The starting design is a nanobody that sits across helices and strands of its target, a GIY-YIG domain-containing protein. All structures and outcomes here are computed predictions, untested by experiment.

Target sequence: MGERAASHPNGCRVGLLMYYAYLLLCADGSLYAGYTDELLKRLSNHNAGHGAKYTKGRLPVSLVYWEAFETKSQAMRRECAIKKLKRAEKLALIREKEADN

Starting nanobody: QVQLQESGGGLVQPGGSLRLSCAASGFTLSRDNMSWVRQAPGEGREWVSSIFHDRGFTYYADSVKGRFTIARDNVKNTLYLLMDSLKSDDTAVYYCARALFIEDDYGWSWGQGTQVTVSS

The predicted pose of the binder on its target:
């Protein structure tokens, strides 16, 4: 059964979704970790006050770090790992992402 | 000190257009995540749009999607917000905001804002 993504002549991709673990910078300077399969939509929901209880009281929020994964489980495990990091370690992730400029 | 200076606000009728500018000094704007945030009288701050430093990836609040465009000019070191099809609900002070490292911490730096008023 190994259908991963169907290639079509028009370049359309079917059946392959990416999942993301991410960090947000909140208005009070705190960092919020989450996961999603639709990064842009999730960020809009956060900023509309419909994302999470934590971020609702700390708007606006900005995306400052993300990683893409092929499965939901991978993204969830990474989010859990990121949540356990101390602030300095979360900042190291952000710093590495900025160095990719 | 890093400074952000917004300009380009004004009074416009519904359906009109404006271009806001945020001139950046003391840093290279393209290396930072930049945002537009607005605040209407008596309300909290509302995120509008951001441009991510990596490849210029952009994203928008649902309330402005399709009407507003965030852009940057790396030669002029200036961030823009191109606003079309303006509505009365867009009336607010618009702020340019920078997310950055200051030594070992990460936080926000804000401009002073520019007023946009949409009324008939």
């Amino acid at each position: 059964m190994g259908e991963r993504a169907a290639s079509h002549p028009n370049g359309c991709r079917v059946g392959l979704l990416m999942y993301y673990a991410y960090l947000l910078l909140c208005a009070d300077g705190s960092l919020y970790a989450g996961y999603t399969d639709e990064l842009l939509k999730r960020l809009s929901n956060h900023n509309a006050g419909h994302g999470a209880k934590y971020t609702k009281g700390r708007l606006p929020v900005s995306l400052v770090y993300w990683e893409a994964f092929e499965t939901k489980s991978q993204a969830m495990r990474r989010e859990c790992a990121i949540k356990k990091l101390k602030r300095a370690e979360k900042l190291a992730l952000i710093r590495e992402k900025e160095a990719d400029n | 000190q890093v400074q952000l200076q917004e300009s380009g606000g004004g009074l416009v009728q519904p359906g009109g257009s404006l271009r806001l500018s945020c001139a950046a000094s003391g840093f290279t704007l393209s290396r930072d995540n930049m945002s537009w945030v607005r605040q209407a009288p008596g309300e909290g701050r509302e995120w509008v749009s951001s441009i991510f430093h990596d490849r210029g990836f952009t994203y928008y609040a649902d309330s402005v999607k399709g009407r507003f465009t965030i852009a940057r000019d790396n030669v002029k070191n200036t961030l823009y917000l191109l606003m079309d099809s303006l509505k009365s609900d867009d009336t607010a002070v618009y702020y340019c905001a920078r997310a950055l490292f200051i030594e070992d911490d990460y936080g926000w730096s804000w401009g002073q804002g520019t007023q946009v008023t949409v009324s008939s």

Numbering runs sequentially along each chain, not by an antibody scheme. The binder's CDR2 meets target Leu40, Leu43 and Leu63, while CDR3 reaches from target Leu25 to the helix spanning Arg87 to Glu98. Each step mutates the baseline, the best binder so far.

## Step 1: Ser35 and Gly107

Ser35 has no steady target contact, and Gly107 grazes target Leu25. How would binding shift with p.Ser35Arg and p.Gly107Asp?

Result: It is predicted to weaken sharply, and no reliable pose emerges. Two larger, charged side chains may not fit where small ones sit.

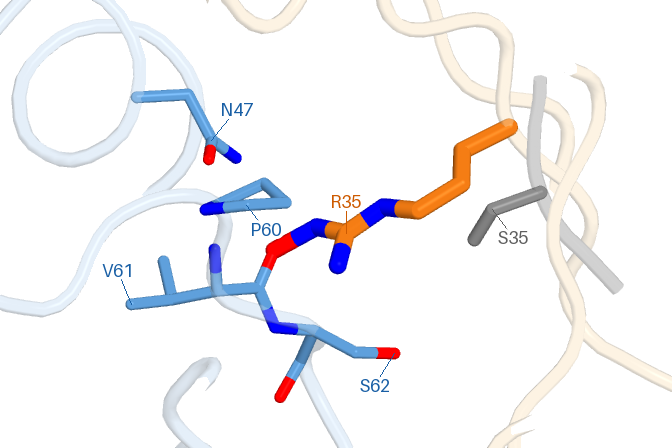
The p.Ser35Arg site, with the old side chain gray, the new one orange, and target Asn47, Pro60 and Ser62 blue. Throughout, dashed lines are the polar contacts of just the one model drawn; some don't hold up in repeat predictions, and the text doesn't count them.

## Step 2: Asp105 and Trp108

In CDR3, Asp105 forms a salt bridge with target Arg87. Trp108 rests against target Leu25, Ala27 and Ser62 and hydrogen-bonds to the Cys26 backbone. How does p.Asp105Arg with p.Trp108Phe compare with the baseline?

Result: Its predicted affinity falls short, and its placement is uncertain. Arginine may repel target Arg87, and phenylalanine cannot donate tryptophan's hydrogen bond.

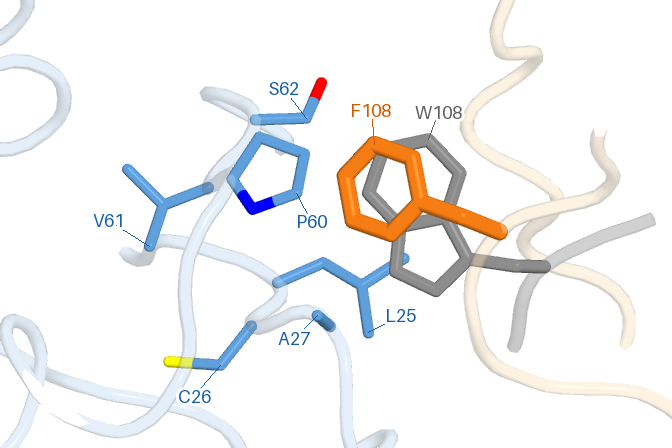
The p.Trp108Phe site beside target Leu25, Cys26 and Ala27.

## Step 3: Phe52 and Trp108

Phe52 in CDR2 leans on target Leu63, and Trp108 covers the target's Leu25 patch. Do p.Phe52Tyr and p.Trp108Asp compromise binding?

Result: Yes, predicted binding suffers badly. There is no dependable pose, but trading a broad ring for a small acid plausibly sacrifices nonpolar packing.

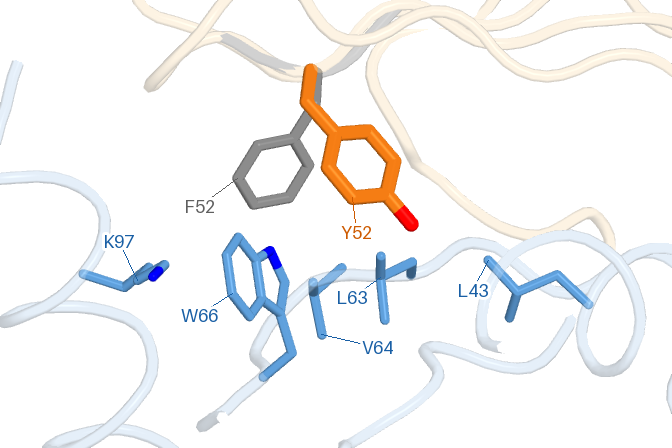
The p.Phe52Tyr variant overlaid on the earlier pose, near target Leu43, Leu63 and Trp66.

## Step 4: Asp104 and Trp108

Asp104 brushes target Leu91 and Arg95, while Trp108 bonds to the target's Cys26 backbone. What would p.Asp104Phe and p.Trp108Glu do to binding?

Result: It would be expected to weaken greatly. The pose is unresolved, though glutamate, like aspartate, probably suits the largely nonpolar patch poorly.

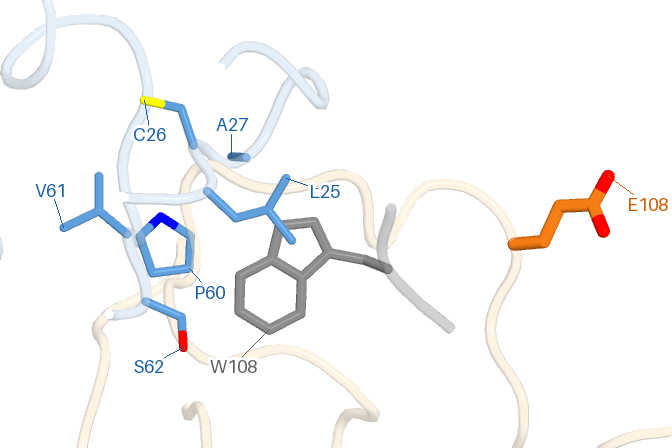
The p.Trp108Glu variant overlaid on the earlier pose, near target Leu25, Cys26 and Pro60.

## Step 5: Asp104 and Trp108

Given those same starting contacts, how does p.Asp104Arg with p.Trp108Tyr compare in affinity?

Result: It closely matches the baseline in the prediction and is not kept. Arg104 finds no steady partner. Tyr108 lies against the same patch and hydrogen-bonds to the backbone of target Leu25, Pro60 and Ser62, suggesting that this site accepts an aromatic ring with a donor group.

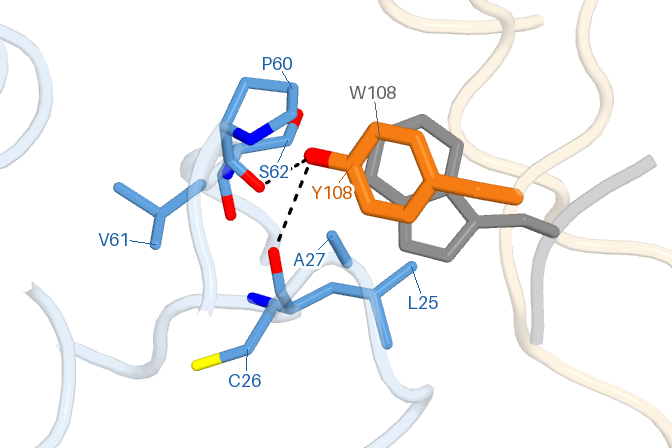
The p.Trp108Tyr site with target Leu25, Pro60 and Ser62.

## Step 6: Asn33 and Phe101

Asn33 in CDR1 skims target Leu63 and Val64, and Phe101 lies along target Leu91, Ile94, Arg95 and Glu98. Do p.Asn33Ile and p.Phe101Met impair binding?

Result: Yes, modelled binding is weaker, with no trustworthy pose. Losing either the polar amide or the ring could be responsible.

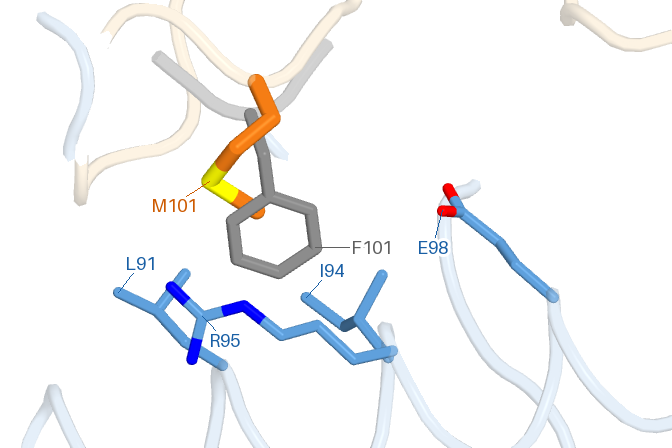
The p.Phe101Met site with target Leu91, Ile94, Arg95 and Glu98.

## Step 7: Tyr59 and Phe101

Tyr59 contacts target Leu40 and Leu43 and bonds to the Leu63 backbone, while Phe101 lines the target's Glu98 helix. How would binding respond to p.Tyr59Val and p.Phe101Arg?

Result: It is predicted to strengthen, and this becomes the baseline. In a shifted pose, Val59 touches target Leu40, Arg101 forms a salt bridge with target Glu98, and binder Asn33 gains a hydrogen bond to target Ser62. The charge pairing or the new seating may explain the gain.

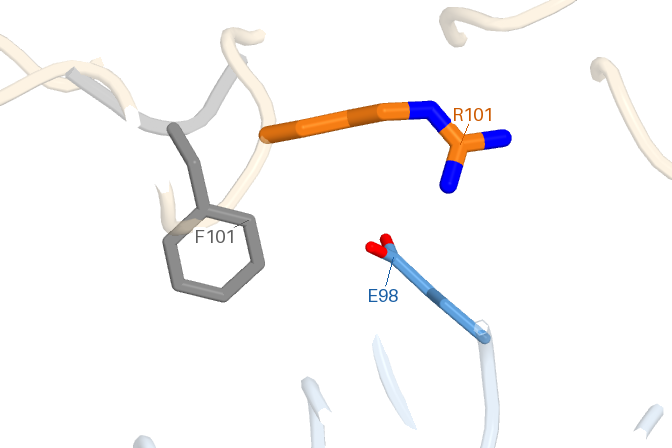
The p.Phe101Arg site with target Glu98, the old binder overlaid on the new pose.

## Step 8: Arg55 and Ile102

Arg55 just reaches target His8, and Ile102 rests on target Leu91. How does p.Arg55Gly with p.Ile102Leu measure up?

Result: Predicted affinity is about the same, so the baseline stays. Neither new residue holds a steady contact, but binder Tyr106 gains packing against target Leu25, Leu91 and Ile94, which may compensate.

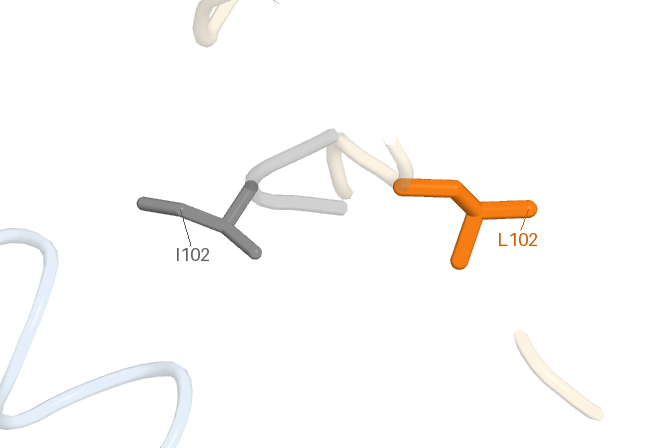
The p.Ile102Leu site, the old binder overlaid on the new pose, with no target residue near enough to draw.

## Step 9: Val59 and Leu100

Val59 touches target Leu40, and Leu100 grazes target Leu25. Do p.Val59Tyr and p.Leu100Ala compromise binding?

Result: No, they strengthen predicted binding, and both carry forward. The pose moves again, with Tyr59 on target Leu43 and Ala100 still grazing target Leu25. Binder Tyr106 settles against target Leu25, Leu91 and Ile94, perhaps helped by the room alanine leaves, although step 8 produces those contacts without it.

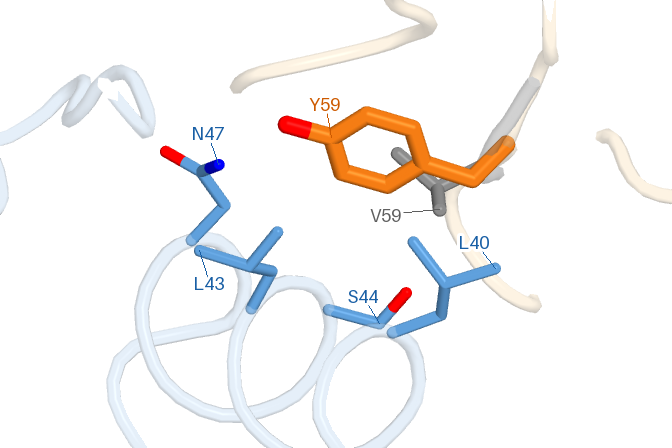
The p.Val59Tyr site with target Leu40, Leu43, Ser44 and Asn47.

## Step 10: Asn33 and Trp108

Asn33 now hydrogen-bonds to target Ser62 and the Leu63 backbone. Trp108 spans target Leu25 to Ala27 and Pro60 to Ser62. How would binding shift with p.Asn33Ala and p.Trp108Thr?

Result: A large loss is predicted, and the binder cannot be placed reliably. Alanine has no side-chain hydrogen bonds to offer, and threonine is probably too small to span the patch.

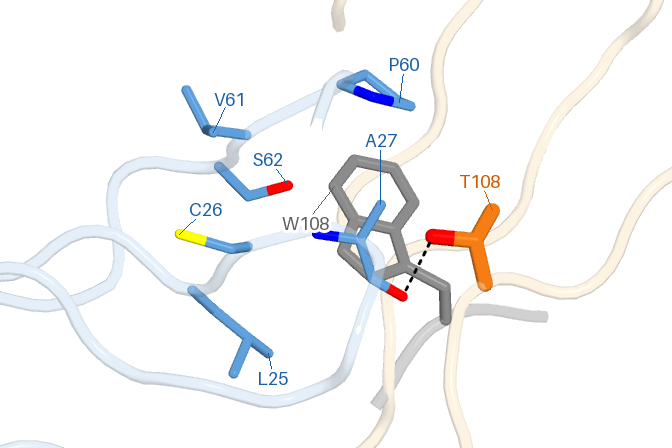
The p.Trp108Thr site with target Leu25, Ala27, Pro60 and Ser62.

## Step 11: Phe57 and Ala99

Phe57 lightly touches target Leu40, as Ala99 does target Leu25 and Ser62. How does p.Phe57Asp with p.Ala99Thr compare with the baseline?

Result: It trails in predicted affinity, although Thr99 presses against both target residues and hydrogen-bonds to Ser62. Asp57 only brushes target Ala5. The contacts do not readily explain the loss, though an acid may be unwelcome near target Leu40.

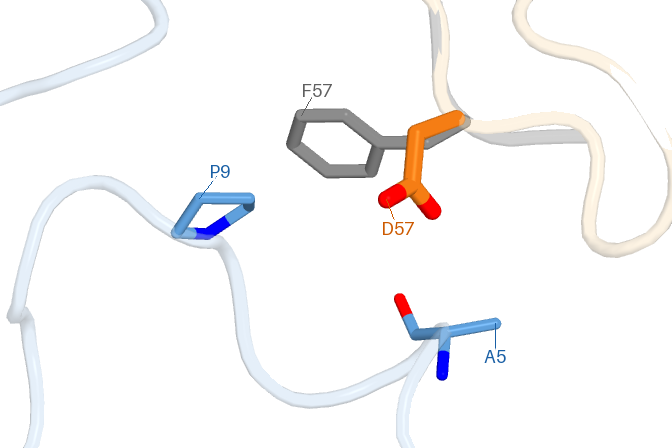
The p.Phe57Asp site with target Ala5 and Pro9, the old binder overlaid on the new pose.

## Step 12: Asn33 and Asp105

Asn33 bonds to target Ser62 and Leu63, and Asp105 pairs with target Arg87. Do p.Asn33His and p.Asp105Ile hurt binding?

Result: Yes, computed binding weakens. His33 keeps the bond to target Ser62 but not to Leu63, and Ile105 has no lasting partner. The missing salt bridge likely contributes.

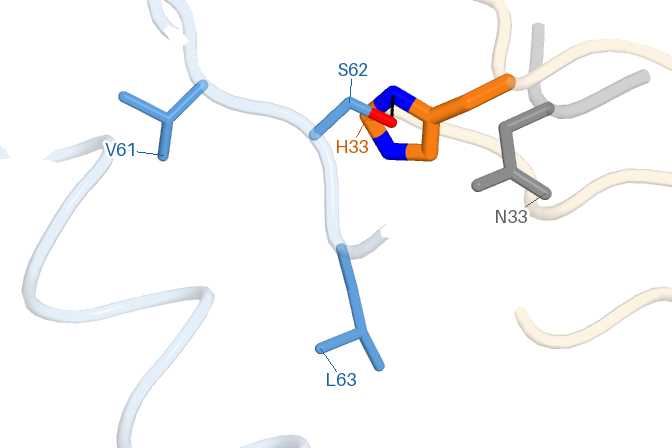
The p.Asn33His site with target Val61, Ser62 and Leu63.

## Step 13: His53 and Asp104

His53 now scarcely reaches target Asn101, and Asp104 skims target Leu91 and Arg95. What would p.His53Leu and p.Asp104Tyr do to binding?

Result: It would be expected to weaken. Tyr104 stays peripheral, while Leu53 meets target Trp66 and binder Phe52 loses its hold on target Leu43. The new contact may come at its neighbor's expense.

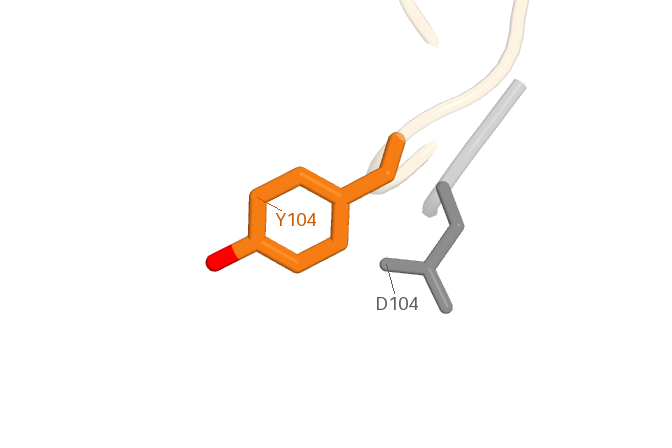
The p.Asp104Tyr site, with no target residue near enough to draw.

## Step 14: Phe52 and His53

Phe52 sits among target Leu40, Leu43 and Leu63, with His53 grazing target Asn101. How does p.Phe52Trp with p.His53Gly compare in affinity?

Result: It is predicted to outperform the baseline and replaces it. Trp52 keeps those leucines, reaches target Trp66 and hydrogen-bonds to the target's Leu63 backbone. Binder Tyr59 also gains a bond to target Asn47. Gly53 has no steady contact but may make room for the larger ring.

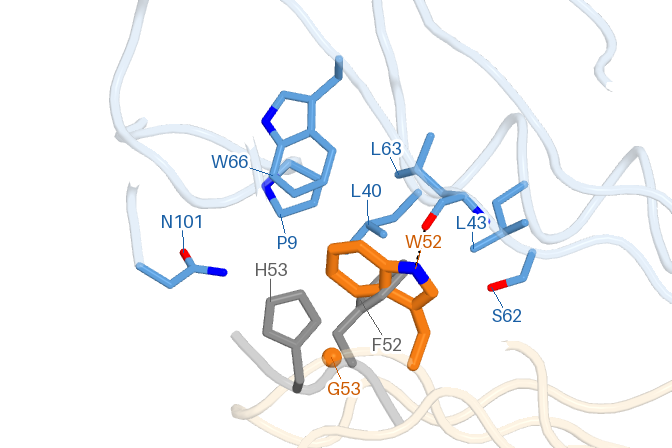
The p.Phe52Trp and p.His53Gly sites with target Leu40, Leu43, Leu63 and Trp66.

## Step 15: Tyr59 and Asp105

Tyr59 lies along target Leu43, Ser44 and Asn47, bonding to the last, and Asp105 pairs with target Arg87. Do p.Tyr59Gln and p.Asp105Met compromise binding?

Result: Yes, predicted binding declines. Gln59 touches target Ser44 and bonds to the Leu40 backbone, but Met105 holds nothing steadily, and binder Trp52 loses its backbone bond. A salt bridge between binder Arg101 and target Glu98 apparently cannot make up the difference.

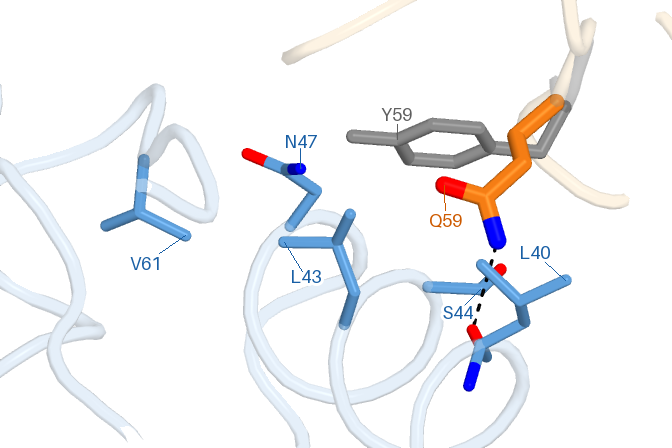
The p.Tyr59Gln site with target Leu40, Leu43, Ser44 and Asn47.

## Step 16: Trp52 and Trp108

Both tryptophans pack broadly and bond to target backbone, Trp52 at Leu63 and Trp108 at Leu25 and Cys26. How would binding shift with p.Trp52Phe and p.Trp108Phe?

Result: It is predicted to weaken sharply. Phe108 still covers its patch, Phe52 retains only target Leu40 and Leu63, and neither makes the backbone bonds. This suggests that the indole NH groups matter alongside ring size.

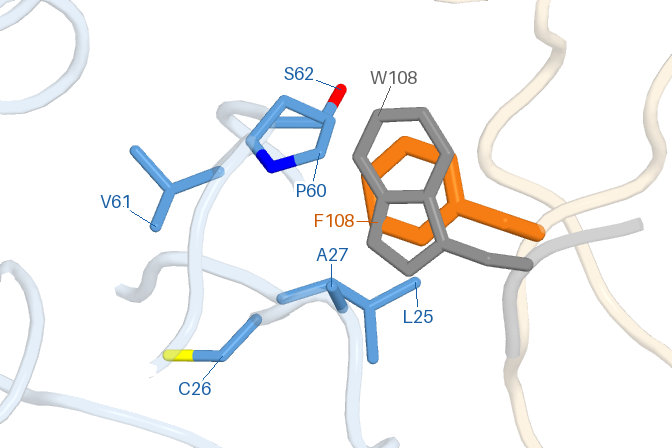
The p.Trp108Phe site with target Leu25, Cys26, Pro60 and Val61.

## Step 17: Asn33 and Asp105

Asn33 bonds to target Ser62, and Asp105 offsets the charge of target Arg87. How does p.Asn33Leu with p.Asp105Phe compare with the baseline?

Result: Its predicted affinity falls far short. The binder shifts, with Leu33 merely resting on target Ser62 and Phe105 grazing target Arg87. Binder Trp52 and Tyr59 also lose hydrogen bonds, so the two polar residues may help align the whole interface.

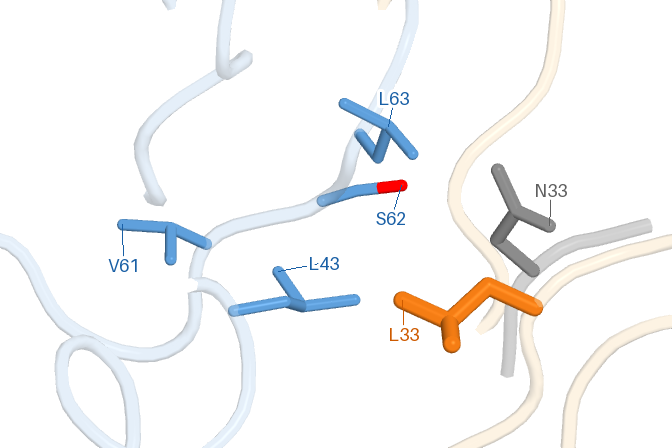
The p.Asn33Leu site with target Leu43, Ser62 and Leu63.

## Step 18: Ser50 and Trp52

Ser50 brushes target Asn47, while Trp52 lies against the target's leucine cluster and Trp66. Do p.Ser50Arg and p.Trp52Phe impair binding?

Result: Yes, severely in the prediction, and no credible pose remains. Earlier baselines accommodate Phe52, so crowding by arginine is a reasonable suspect, though it is not tested alone.

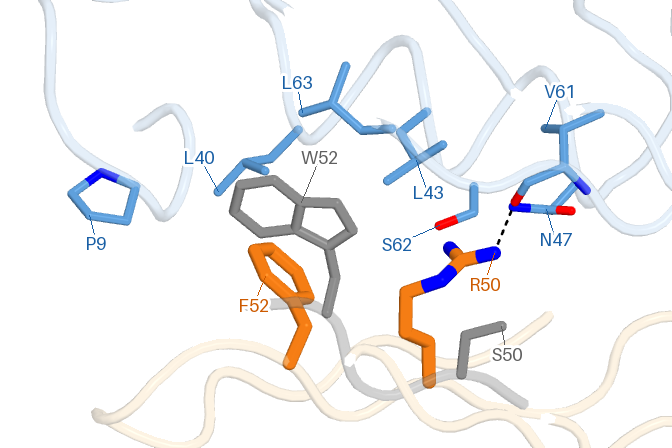
The p.Trp52Phe and p.Ser50Arg sites with target Leu40, Leu43, Asn47 and Leu63.

## Step 19: Asp105 and Trp108

Asp105 pairs with target Arg87, and Trp108 covers the target's Leu25 patch and bonds to its backbone. How would binding respond to p.Asp105Met and p.Trp108Ser?

Result: A steep drop is predicted, with the pose left uncertain. Removing both the charge and the large ring probably strips CDR3 of its main anchors.

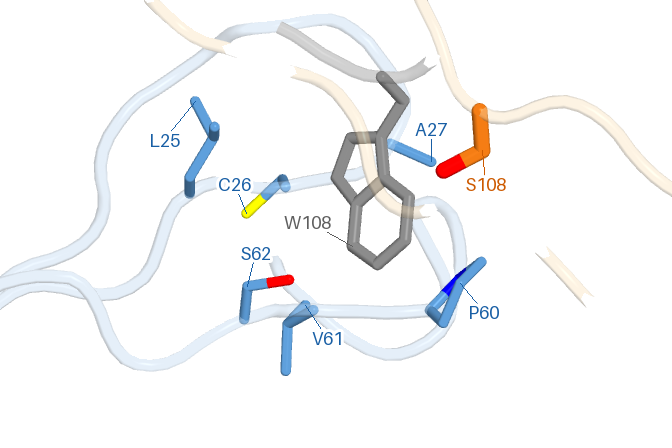
The p.Trp108Ser site with target Leu25, Cys26, Ala27 and Pro60.

## What does this target want from a binder?

The best variant in the series comes from step 14: QVQLQESGGGLVQPGGSLRLSCAASGFTLSRDNMSWVRQAPGEGREWVSSIWGDRGFTYYADSVKGRFTIARDNVKNTLYLLMDSLKSDDTAVYYCARAARIEDDYGWSWGQGTQVTVSS

It differs from the start by p.Phe52Trp, p.His53Gly, p.Leu100Ala and p.Phe101Arg. Its predicted binding is far better, and its interface is modelled with confidence.

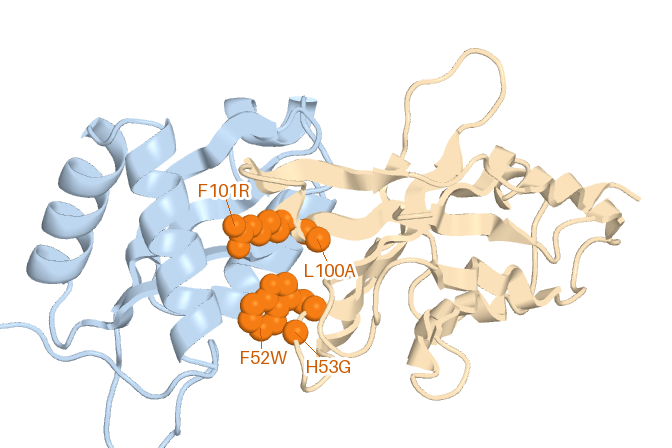
The whole final complex, target pale blue and binder pale orange, with side chains that differ from the start as orange spheres.

The predictions favor large aromatic side chains that both cover nonpolar surface and donate a hydrogen bond. Binder Trp52 does this at target Leu63, and Trp108 at target Leu25 and Cys26, a site where tyrosine also appears tolerated. Binder Tyr59 and Tyr106 do likewise on the helices, bonding to target Asn47 and Glu98 respectively.

Around these rings, the predictions favor asparagine at binder position 33 for target Ser62 and aspartate at 105 for target Arg87. Small residues at 53 and 100 and arginine at 101 accompany gains, but each arrives with another mutation. The case for Arg101 is especially unclear, since it ends up near the like charge of target Arg95.

The predictions argue against small or acidic residues at binder position 108, phenylalanine in place of the two tryptophans, nonpolar replacements at 33 and 105, and larger charged residues at 35, 50 and 107.